Q: The target is a bacterial HEPN domain-containing protein: MKAEIRTLIAYRLERANEALAEANLLLECGFANTAVSRLYYSCFYAVSALLLAKGFSSAKHSGIRSLFHQHFVKTGVIKANSGRLYDRFFDNRQRGDYQDLVRFDPNDVLAWHIEAKQFVETIETLVQEELKRPE

The starting nanobody, numbered sequentially along its chain, is: EVQLVESGGGVVQPGGSLRLSCAASGSIFSMELPAWYRQAPGKQRELVALIVLPRFIESADSVKGRFTISRVNAKDTVYLQMNSLRPEDTALYYCYMVAKEGDRRVNYWGQGTLVTVSS

Predicted starting complex, target first:
């Protein structure tokens, strides 16, 4: 695997963890809708890194979601409930971004932060396993 | 004791521009979230723009494309560039900062600077 690709993978994982930290601060400061968006992006960046480690990419958020399901969820590499978690963040981010009347309960967002953190950790483990594979 | 001091407010015609600045009177260690709020007469204080450092920016829909929040890295100075000003932007503008001090987050508020947009 080329060094540039390894660097990009590492950078996307860094952005995933940065977005988790942003979500935590935003939630503490009362910006729950913005925090939900950052939780989605944390998962999106992590999945993007995993896909890139497998040689896949897409310019569209929906493309990343489709590739993630095709190569990791439907194959059983990732549990179905993690796939449903990603879809929930995908859907909630769109609802929050486009609907002024949507309000997320801060207690729900706190629970979602825990789930997103665990999701990102799972993806990081898979990325590290992929980077260690002999080529 | 750290205090935030805003400057740059004033009276301007519709369509005009102003640049607000906010400086700390002391050192702020580990700044995490500089922001601007505003409060118009008879209304609740509302967020105008924030940065979650180093690079995530959010702005109120009412000011997107017209107002830009920024920070000078070498100083604890935060700016709000306001363009294409409208009468409804008339408000007292407050600087706000969140910093991490040890294990705790601490918030700081400025006293406000008045912006009046009148025809």
């Amino acid at each position: 695997m080329k060094a540039e690709i390894r660097t990009l993978i590492a950078y996307r994982l860094e952005r995933a963890n940065e977005a988790l930290a942003e979500a935590n601060l935003l939630l503490e400061c009362g910006f729950a809708n913005t925090a939900v968006s950052r939780l989605y992006y944390s998962c999106f960046y992590a999945v993007s890194a995993l896909l890139l480690a497998k040689g896949f990419s897409s310019a569209k958020h929906s493309g990343i979601r489709s590739l993630f399901h095709q190569h990791f969820v439907k194959t059983g590499v990732i549990k179905a409930n993690s796939g449903r978690l990603y879809d929930r963040f995908f859907d909630n981010r769109q609802r929050g971004d486009y609907q002024d009347l949507v309000r997320f309960d801060p207690n729900d967002v706190l629970a979602w932060h825990i789930e997103a953190k665990q999701f990102v950790e799972t993806i990081e483990t898979l990325v590290q396993e992929e980077l260690k594979r002999p080529e | 004791e750290v205090q935030l001091v805003e400057s740059g407010g004033g009276v301007v015609q519709p369509g005009g521009s102003l640049r607000l600045s906010c400086a700390a009177s002391g050192s702020i260690f580990s700044m995490e979230l500089p922001a601007w709020y505003r409060q118009a007469p008879g209304k609740q204080r509302e967020l105008v723009a924030l940065i979650v450092l180093p690079r995530f920016i959010e702005s109120a829909d009412s000011v997107k494309g017209r107002f830009t929040i920024s920070r000078v890295n070498a100083k604890d100075t935060v700016y709000l560039q306001m363009n294409s000003l409208r009468p409804e932007d008339t408000a007292l503008y407050y600087c706000y900062m969140v910093a991490k001090e040890g294990d705790r987050r601490v918030n700081y508020w400025g006293q406000g600077t008045l912006v009046t947009v009148s025809s």

A: All structures and binding effects discussed here are predicted, not measured.

Q: In the first trial, is it correct to say that p.Arg55Asn outperforms the starting design?

A: Incorrect; it is predicted to bind far worse. In the binder's CDR2, Arg55 hydrogen-bonds to target Tyr11 and forms a salt bridge with target Glu18, despite the like charge of target Arg15 nearby. Short, neutral asparagine probably cannot replace those links, and the variant has no reliable pose. Arginine stays.

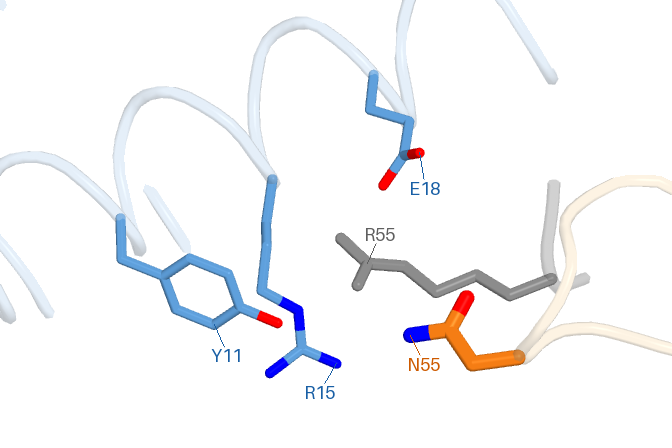
p.Arg55Asn is overlaid on the earlier pose, with the old side chain gray, the new one orange, and target Tyr11, Arg15 and Glu18 blue. Each close-up shows one of several predicted models, with close polar atoms joined by dashes; the text follows the consensus of the predictions, so the two can differ.

Q: Is p.Glu32Asn with p.Arg105Ala harmful or helpful to the complex?

A: Very harmful, by prediction, so neither is kept. Binder Glu32 in CDR1 only grazes target Leu25, while Arg105 in CDR3 rests against that leucine and pairs with target Glu28. The variant cannot be placed with confidence. Losing arginine's reach and charge is a plausible cause, but the substitutions are not separated here.

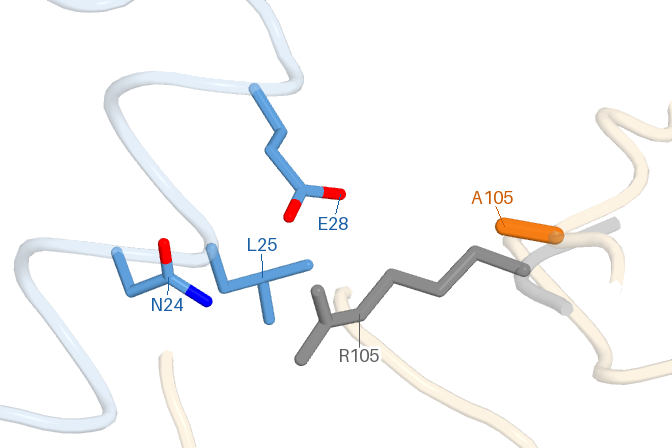
p.Arg105Ala is overlaid on the earlier pose beside target Asn24, Leu25 and Glu28.

Q: Up, down, or flat: binding after p.Val106Ile?

A: Flat, as modelled. Neither side chain at this CDR3 position makes lasting contact with the target, and valine stays.

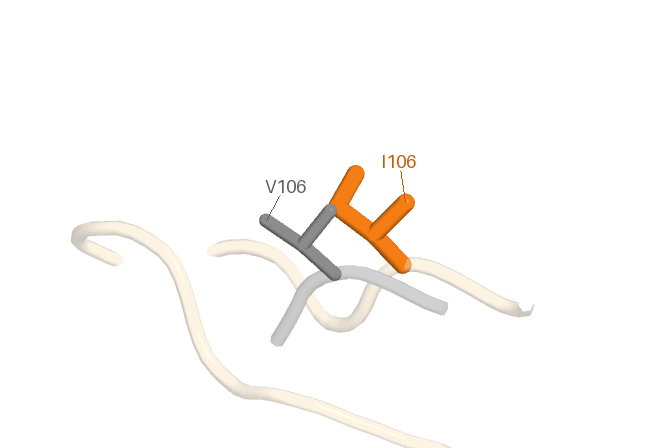
p.Val106Ile is shown with no target residue close enough to draw.

Q: Would a variant with p.Met31Leu and p.Pro54Lys outcompete the starting design?

A: Yes, by a large predicted margin, making it the best design so far. Binder position 31 in CDR1 stays out of contact, while Lys54 in CDR2 brushes target Glu14 and Glu18, which proline does not engage. Binder Leu53 now settles against target Ala21, Glu22 and Leu25, although binder Leu50 leaves target Leu26. Removing a rigid proline may let the loop fit the helix better, but neither substitution can be credited alone.

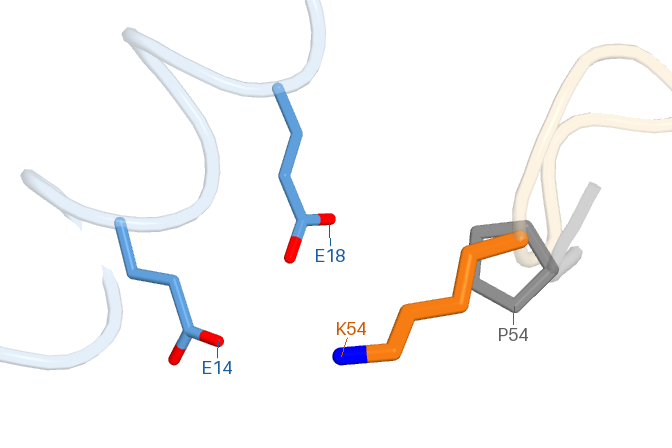
p.Pro54Lys is shown with target Glu14 and Glu18.

Q: Is it correct that adding p.Glu32Lys improves on that design?

A: Incorrect; predicted binding is weaker, so glutamate stays. Binder Glu32 by now lies against target Leu25, which lysine only skims. Binder Val52 and Arg105 also lose that leucine, and the salt bridge from Arg105 to target Glu28 breaks. The added positive charge may displace the arginine, and new contacts with target Cys29 and Phe31 apparently do not compensate.

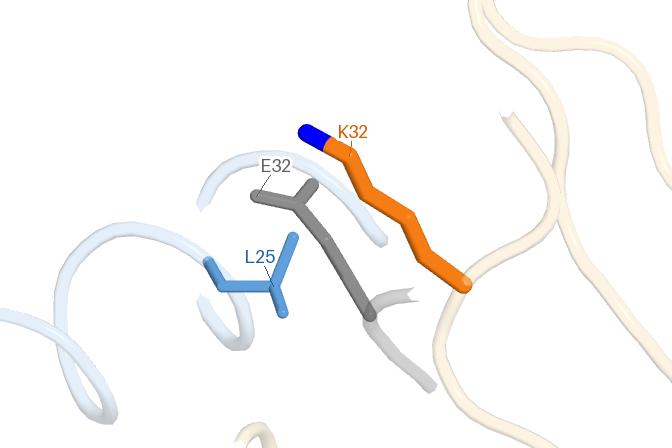
p.Glu32Lys is shown with target Leu25.

Q: Is p.Arg55Ser with p.Arg105Ile harmful or helpful?

A: Harmful in the prediction, and both are dropped. Binder Ser55 merely grazes target Arg15, Ile105 leans on target Cys29, and both arginine salt bridges disappear. Binder Lys100 takes over the pairing with target Glu28 and binder Tyr96 meets target Phe31, which may cushion the loss.

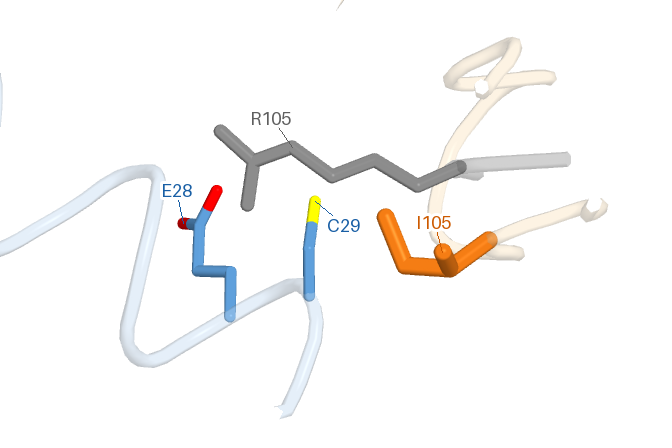
p.Arg105Ile is shown with target Glu28 and Cys29, the old binder overlaid on the new pose.

Q: Up, down, or flat after p.Leu33Val with p.Arg55Lys?

A: Computed binding is far down, so neither is kept. In CDR1, binder Val33 retains leucine's contacts with target Leu25 and Cys29 and adds Phe31. Binder Lys55 still pairs with target Glu18 but lacks the hydrogen bond to Tyr11. The pose also shifts, adding hydrophobic contacts elsewhere, so more contacts need not mean a better fit.

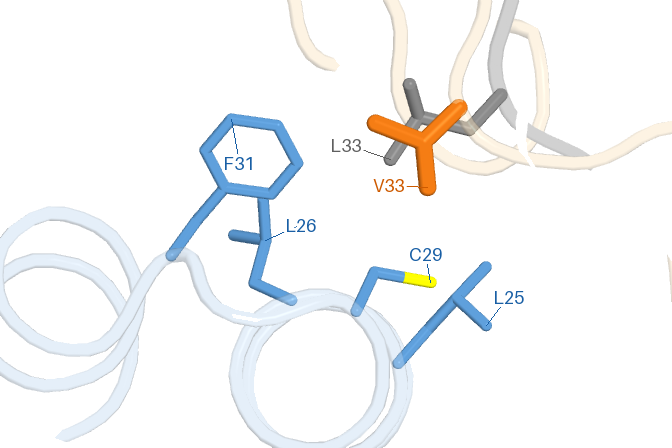
p.Leu33Val is shown with target Leu25, Leu26, Cys29 and Phe31.

Q: Would p.Glu58Gln outcompete the best design so far?

A: Plausibly not; they are evenly matched in the prediction. Binder Glu58 in CDR2 has no stable contact in this design, whereas glutamine touches and hydrogen-bonds to target Thr34. That brings no evident benefit, so glutamate stays.

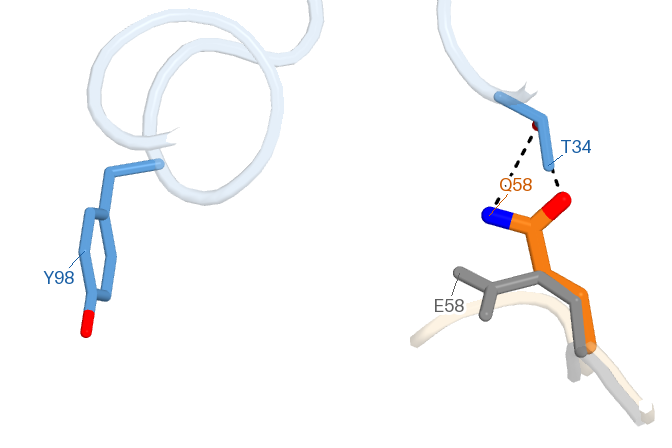
p.Glu58Gln is shown with target Thr34 and Tyr98.

Q: Is it correct that p.Ser59Glu outperforms the best design so far?

A: Incorrect; predicted performance is on par. Neither serine nor glutamate at this CDR2 position engages the target consistently, and serine is retained.

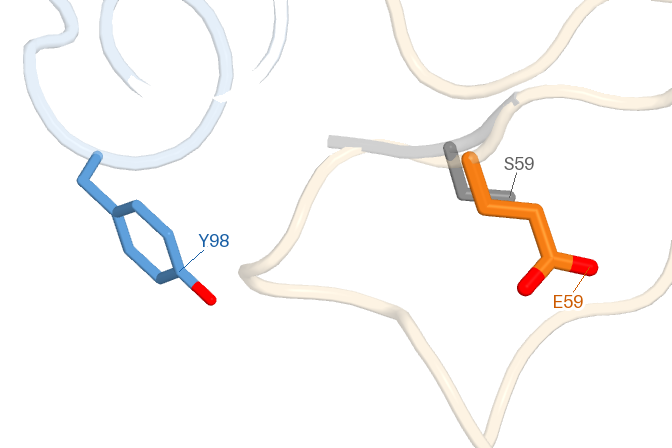
p.Ser59Glu is shown with target Tyr98.

Q: Is p.Arg55Lys with p.Ser59Asp harmful or helpful?

A: Harmful, as computed, and the pair is set aside. Binder position 59 remains out of contact. Lys55 keeps the salt bridge to target Glu18 and stays near target Arg15, but the bond to target Tyr11 is lost. Since an acidic residue at 59 is tolerated in the previous trial, lysine is the likelier cause: it supplies arginine's charge without its broad hydrogen-bonding group.

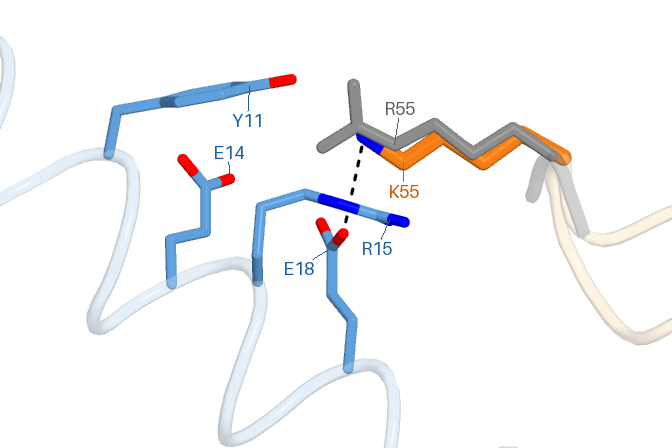
p.Arg55Lys is shown with target Tyr11, Glu14, Arg15 and Glu18.

Q: Up, down, or flat after p.Val52Glu with p.Arg55Asn?

A: Sharply down in predicted binding, and neither is kept. Binder Val52 in CDR2 sits against target Glu22, Leu25 and Leu26, where glutamate would face a like charge and greasy neighbours. However, no dependable pose emerges, and p.Arg55Asn is already very damaging alone, so glutamate's share is unknown.

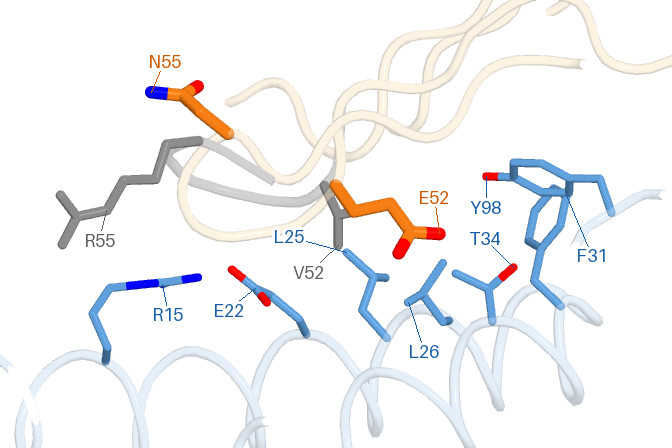
p.Val52Glu and p.Arg55Asn are overlaid on the earlier pose, with target residues including Arg15, Glu22, Leu25 and Leu26.

Q: Would p.Phe56Asp outcompete the best design so far?

A: No, it is expected to lose badly. Binder Phe56 in CDR2 lies against target Glu22, Thr34 and Arg38. Aspartate removes that broad ring surface and would bring negative charge near target Glu22, which may explain why the variant finds no convincing placement. Phenylalanine stays.

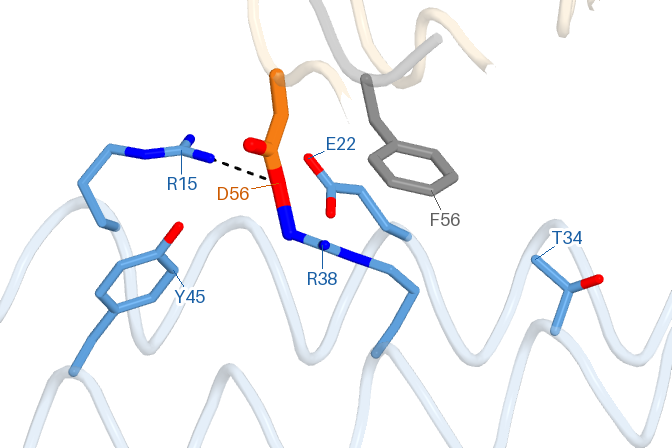
p.Phe56Asp is shown with target residues including Glu22, Thr34 and Arg38.

Q: Is it correct that p.Ser59Met outperforms the best design so far?

A: Incorrect; modelled binding is about the same. A hydrophobic side chain finds no lasting partner here either, so serine remains.

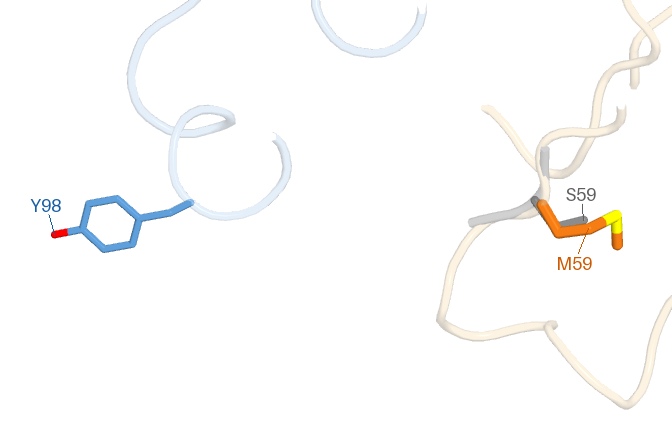
p.Ser59Met is shown with target Tyr98.

Q: Is p.Val52Ala harmful or helpful?

A: Helpful, by prediction, and this becomes the best design so far. Valine touches target Glu22, Leu25 and Leu26, while alanine keeps only Leu26. Yet binder Leu50 and Phe56 now reach that same leucine, and binder Arg105 nestles against target Glu28. The smaller side chain seems to make room for its neighbours to close in.

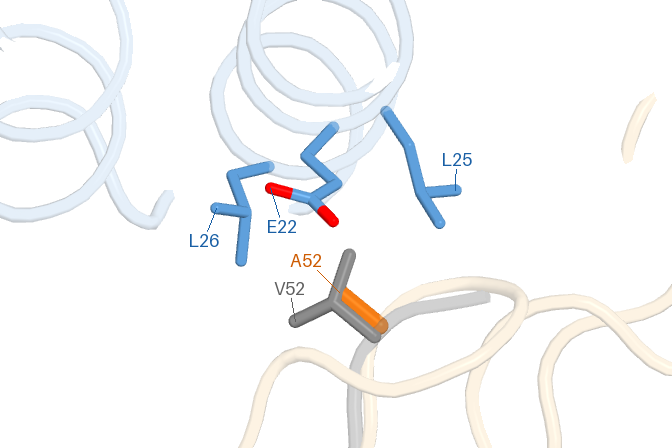
p.Val52Ala is shown with target Glu22, Leu25 and Leu26.

Q: Up, down, or flat after p.Arg105Tyr?

A: Far down, as predicted, so arginine stays. Tyrosine preserves the contact with target Leu25 and Glu28, but loses arginine's salt bridge to Glu28 and the hydrogen bond it now makes to target Asn24. This suggests that covering the surface is not enough without those polar links.

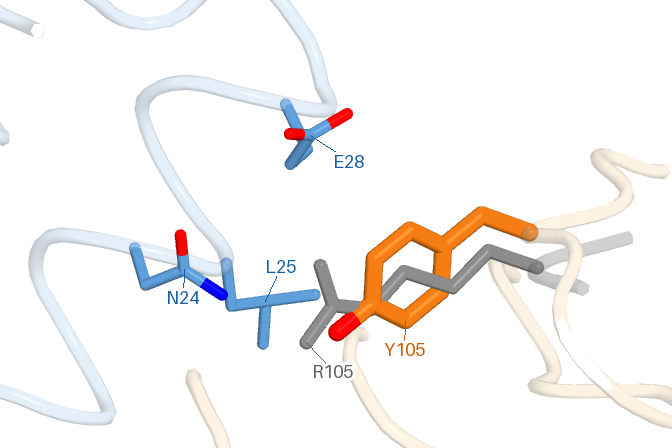
p.Arg105Tyr is shown with target Asn24, Leu25 and Glu28.

Q: Would p.Arg55Glu with p.Phe56Trp outcompete the best design so far?

A: No, it is predicted to lose heavily and is dropped. Binder Glu55 would face target Glu18 with a like charge, and tryptophan may crowd phenylalanine's site among target Glu22, Leu26, Thr34 and Arg38. With no trustworthy pose and two substitutions, this trial cannot judge tryptophan alone.

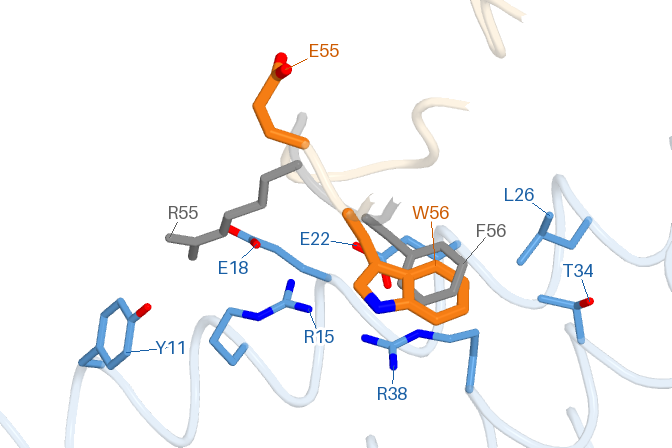
p.Arg55Glu and p.Phe56Trp are overlaid on the earlier pose, with target residues including Glu18, Glu22 and Arg38.

Q: Is it correct that p.Leu53Phe with p.Arg55Val outperforms the best design so far?

A: Incorrect; computed binding is far worse, and neither is kept. Valine cannot reproduce arginine's bonds to target Tyr11 and Glu18, and phenylalanine may be too bulky for leucine's place against target Ala21, Glu22 and Leu25. The variant's placement is uncertain, so both explanations are inferences.

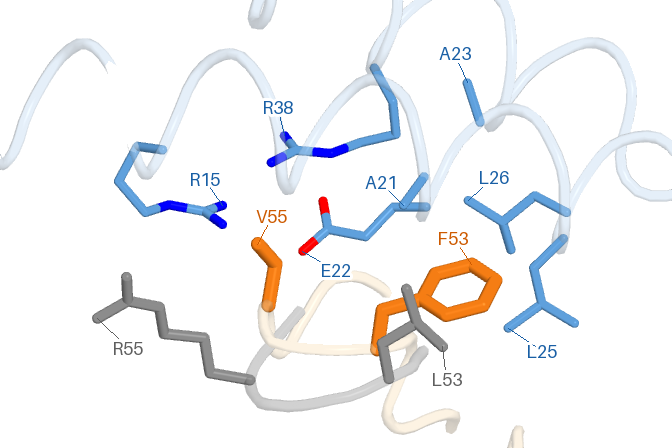
p.Leu53Phe and p.Arg55Val are overlaid on the earlier pose, with target residues including Arg15, Ala21, Glu22 and Leu25.

Q: Is p.Ser30Arg harmful or helpful?

A: Neither; it is roughly neutral in the prediction. This CDR1 position makes no sustained target contact with either side chain. Binder Lys54 gains a salt bridge to target Glu18, but without apparent advantage, so serine stays.

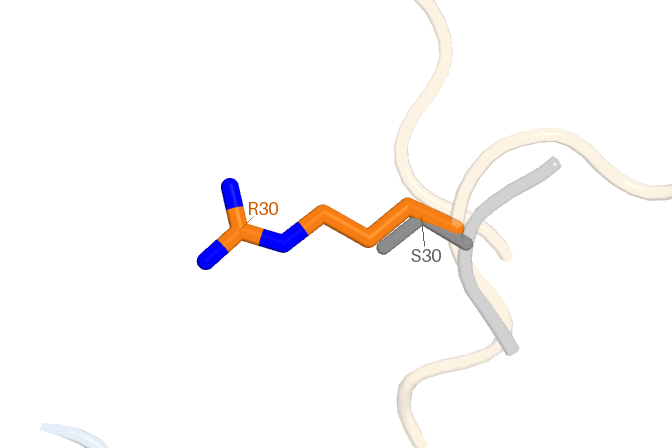
p.Ser30Arg is shown with no target residue close enough to draw.

Q: Which design is best overall?

A: The one carrying p.Met31Leu, p.Val52Ala and p.Pro54Lys. It is predicted to bind far better than the start, with a confidently modelled interface: EVQLVESGGGVVQPGGSLRLSCAASGSIFSLELPAWYRQAPGKQRELVALIALKRFIESADSVKGRFTISRVNAKDTVYLQMNSLRPEDTALYYCYMVAKEGDRRVNYWGQGTLVTVSS

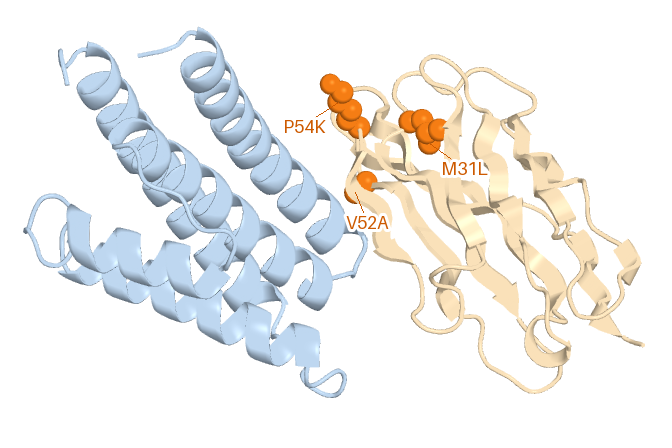
The final complex shows the target in pale blue, the binder in pale orange, and side chains that differ from the start as orange spheres.

Q: What does this target want from a binder?

A: The predictions favor a hydrophobic centre flanked by two binder arginines: Arg55 for target Tyr11 and Glu18, and Arg105 for target Asn24 and Glu28. Between them, binder Leu53 and Phe56 supply an aliphatic and an aromatic surface around target Glu22. Binder Leu33, Leu47, Leu50 and Val98 cover the patch formed by target Leu25, Leu26, Cys29 and Phe31.

They also favor a small alanine at binder position 52, and Leu31 with Lys54 as a pair. The single substitutions tried at 30, 58, 59 and 106 make little difference. The predictions argue against lysine at 32, aspartate at 56, and replacing either arginine, even when lysine preserves the charge at 55.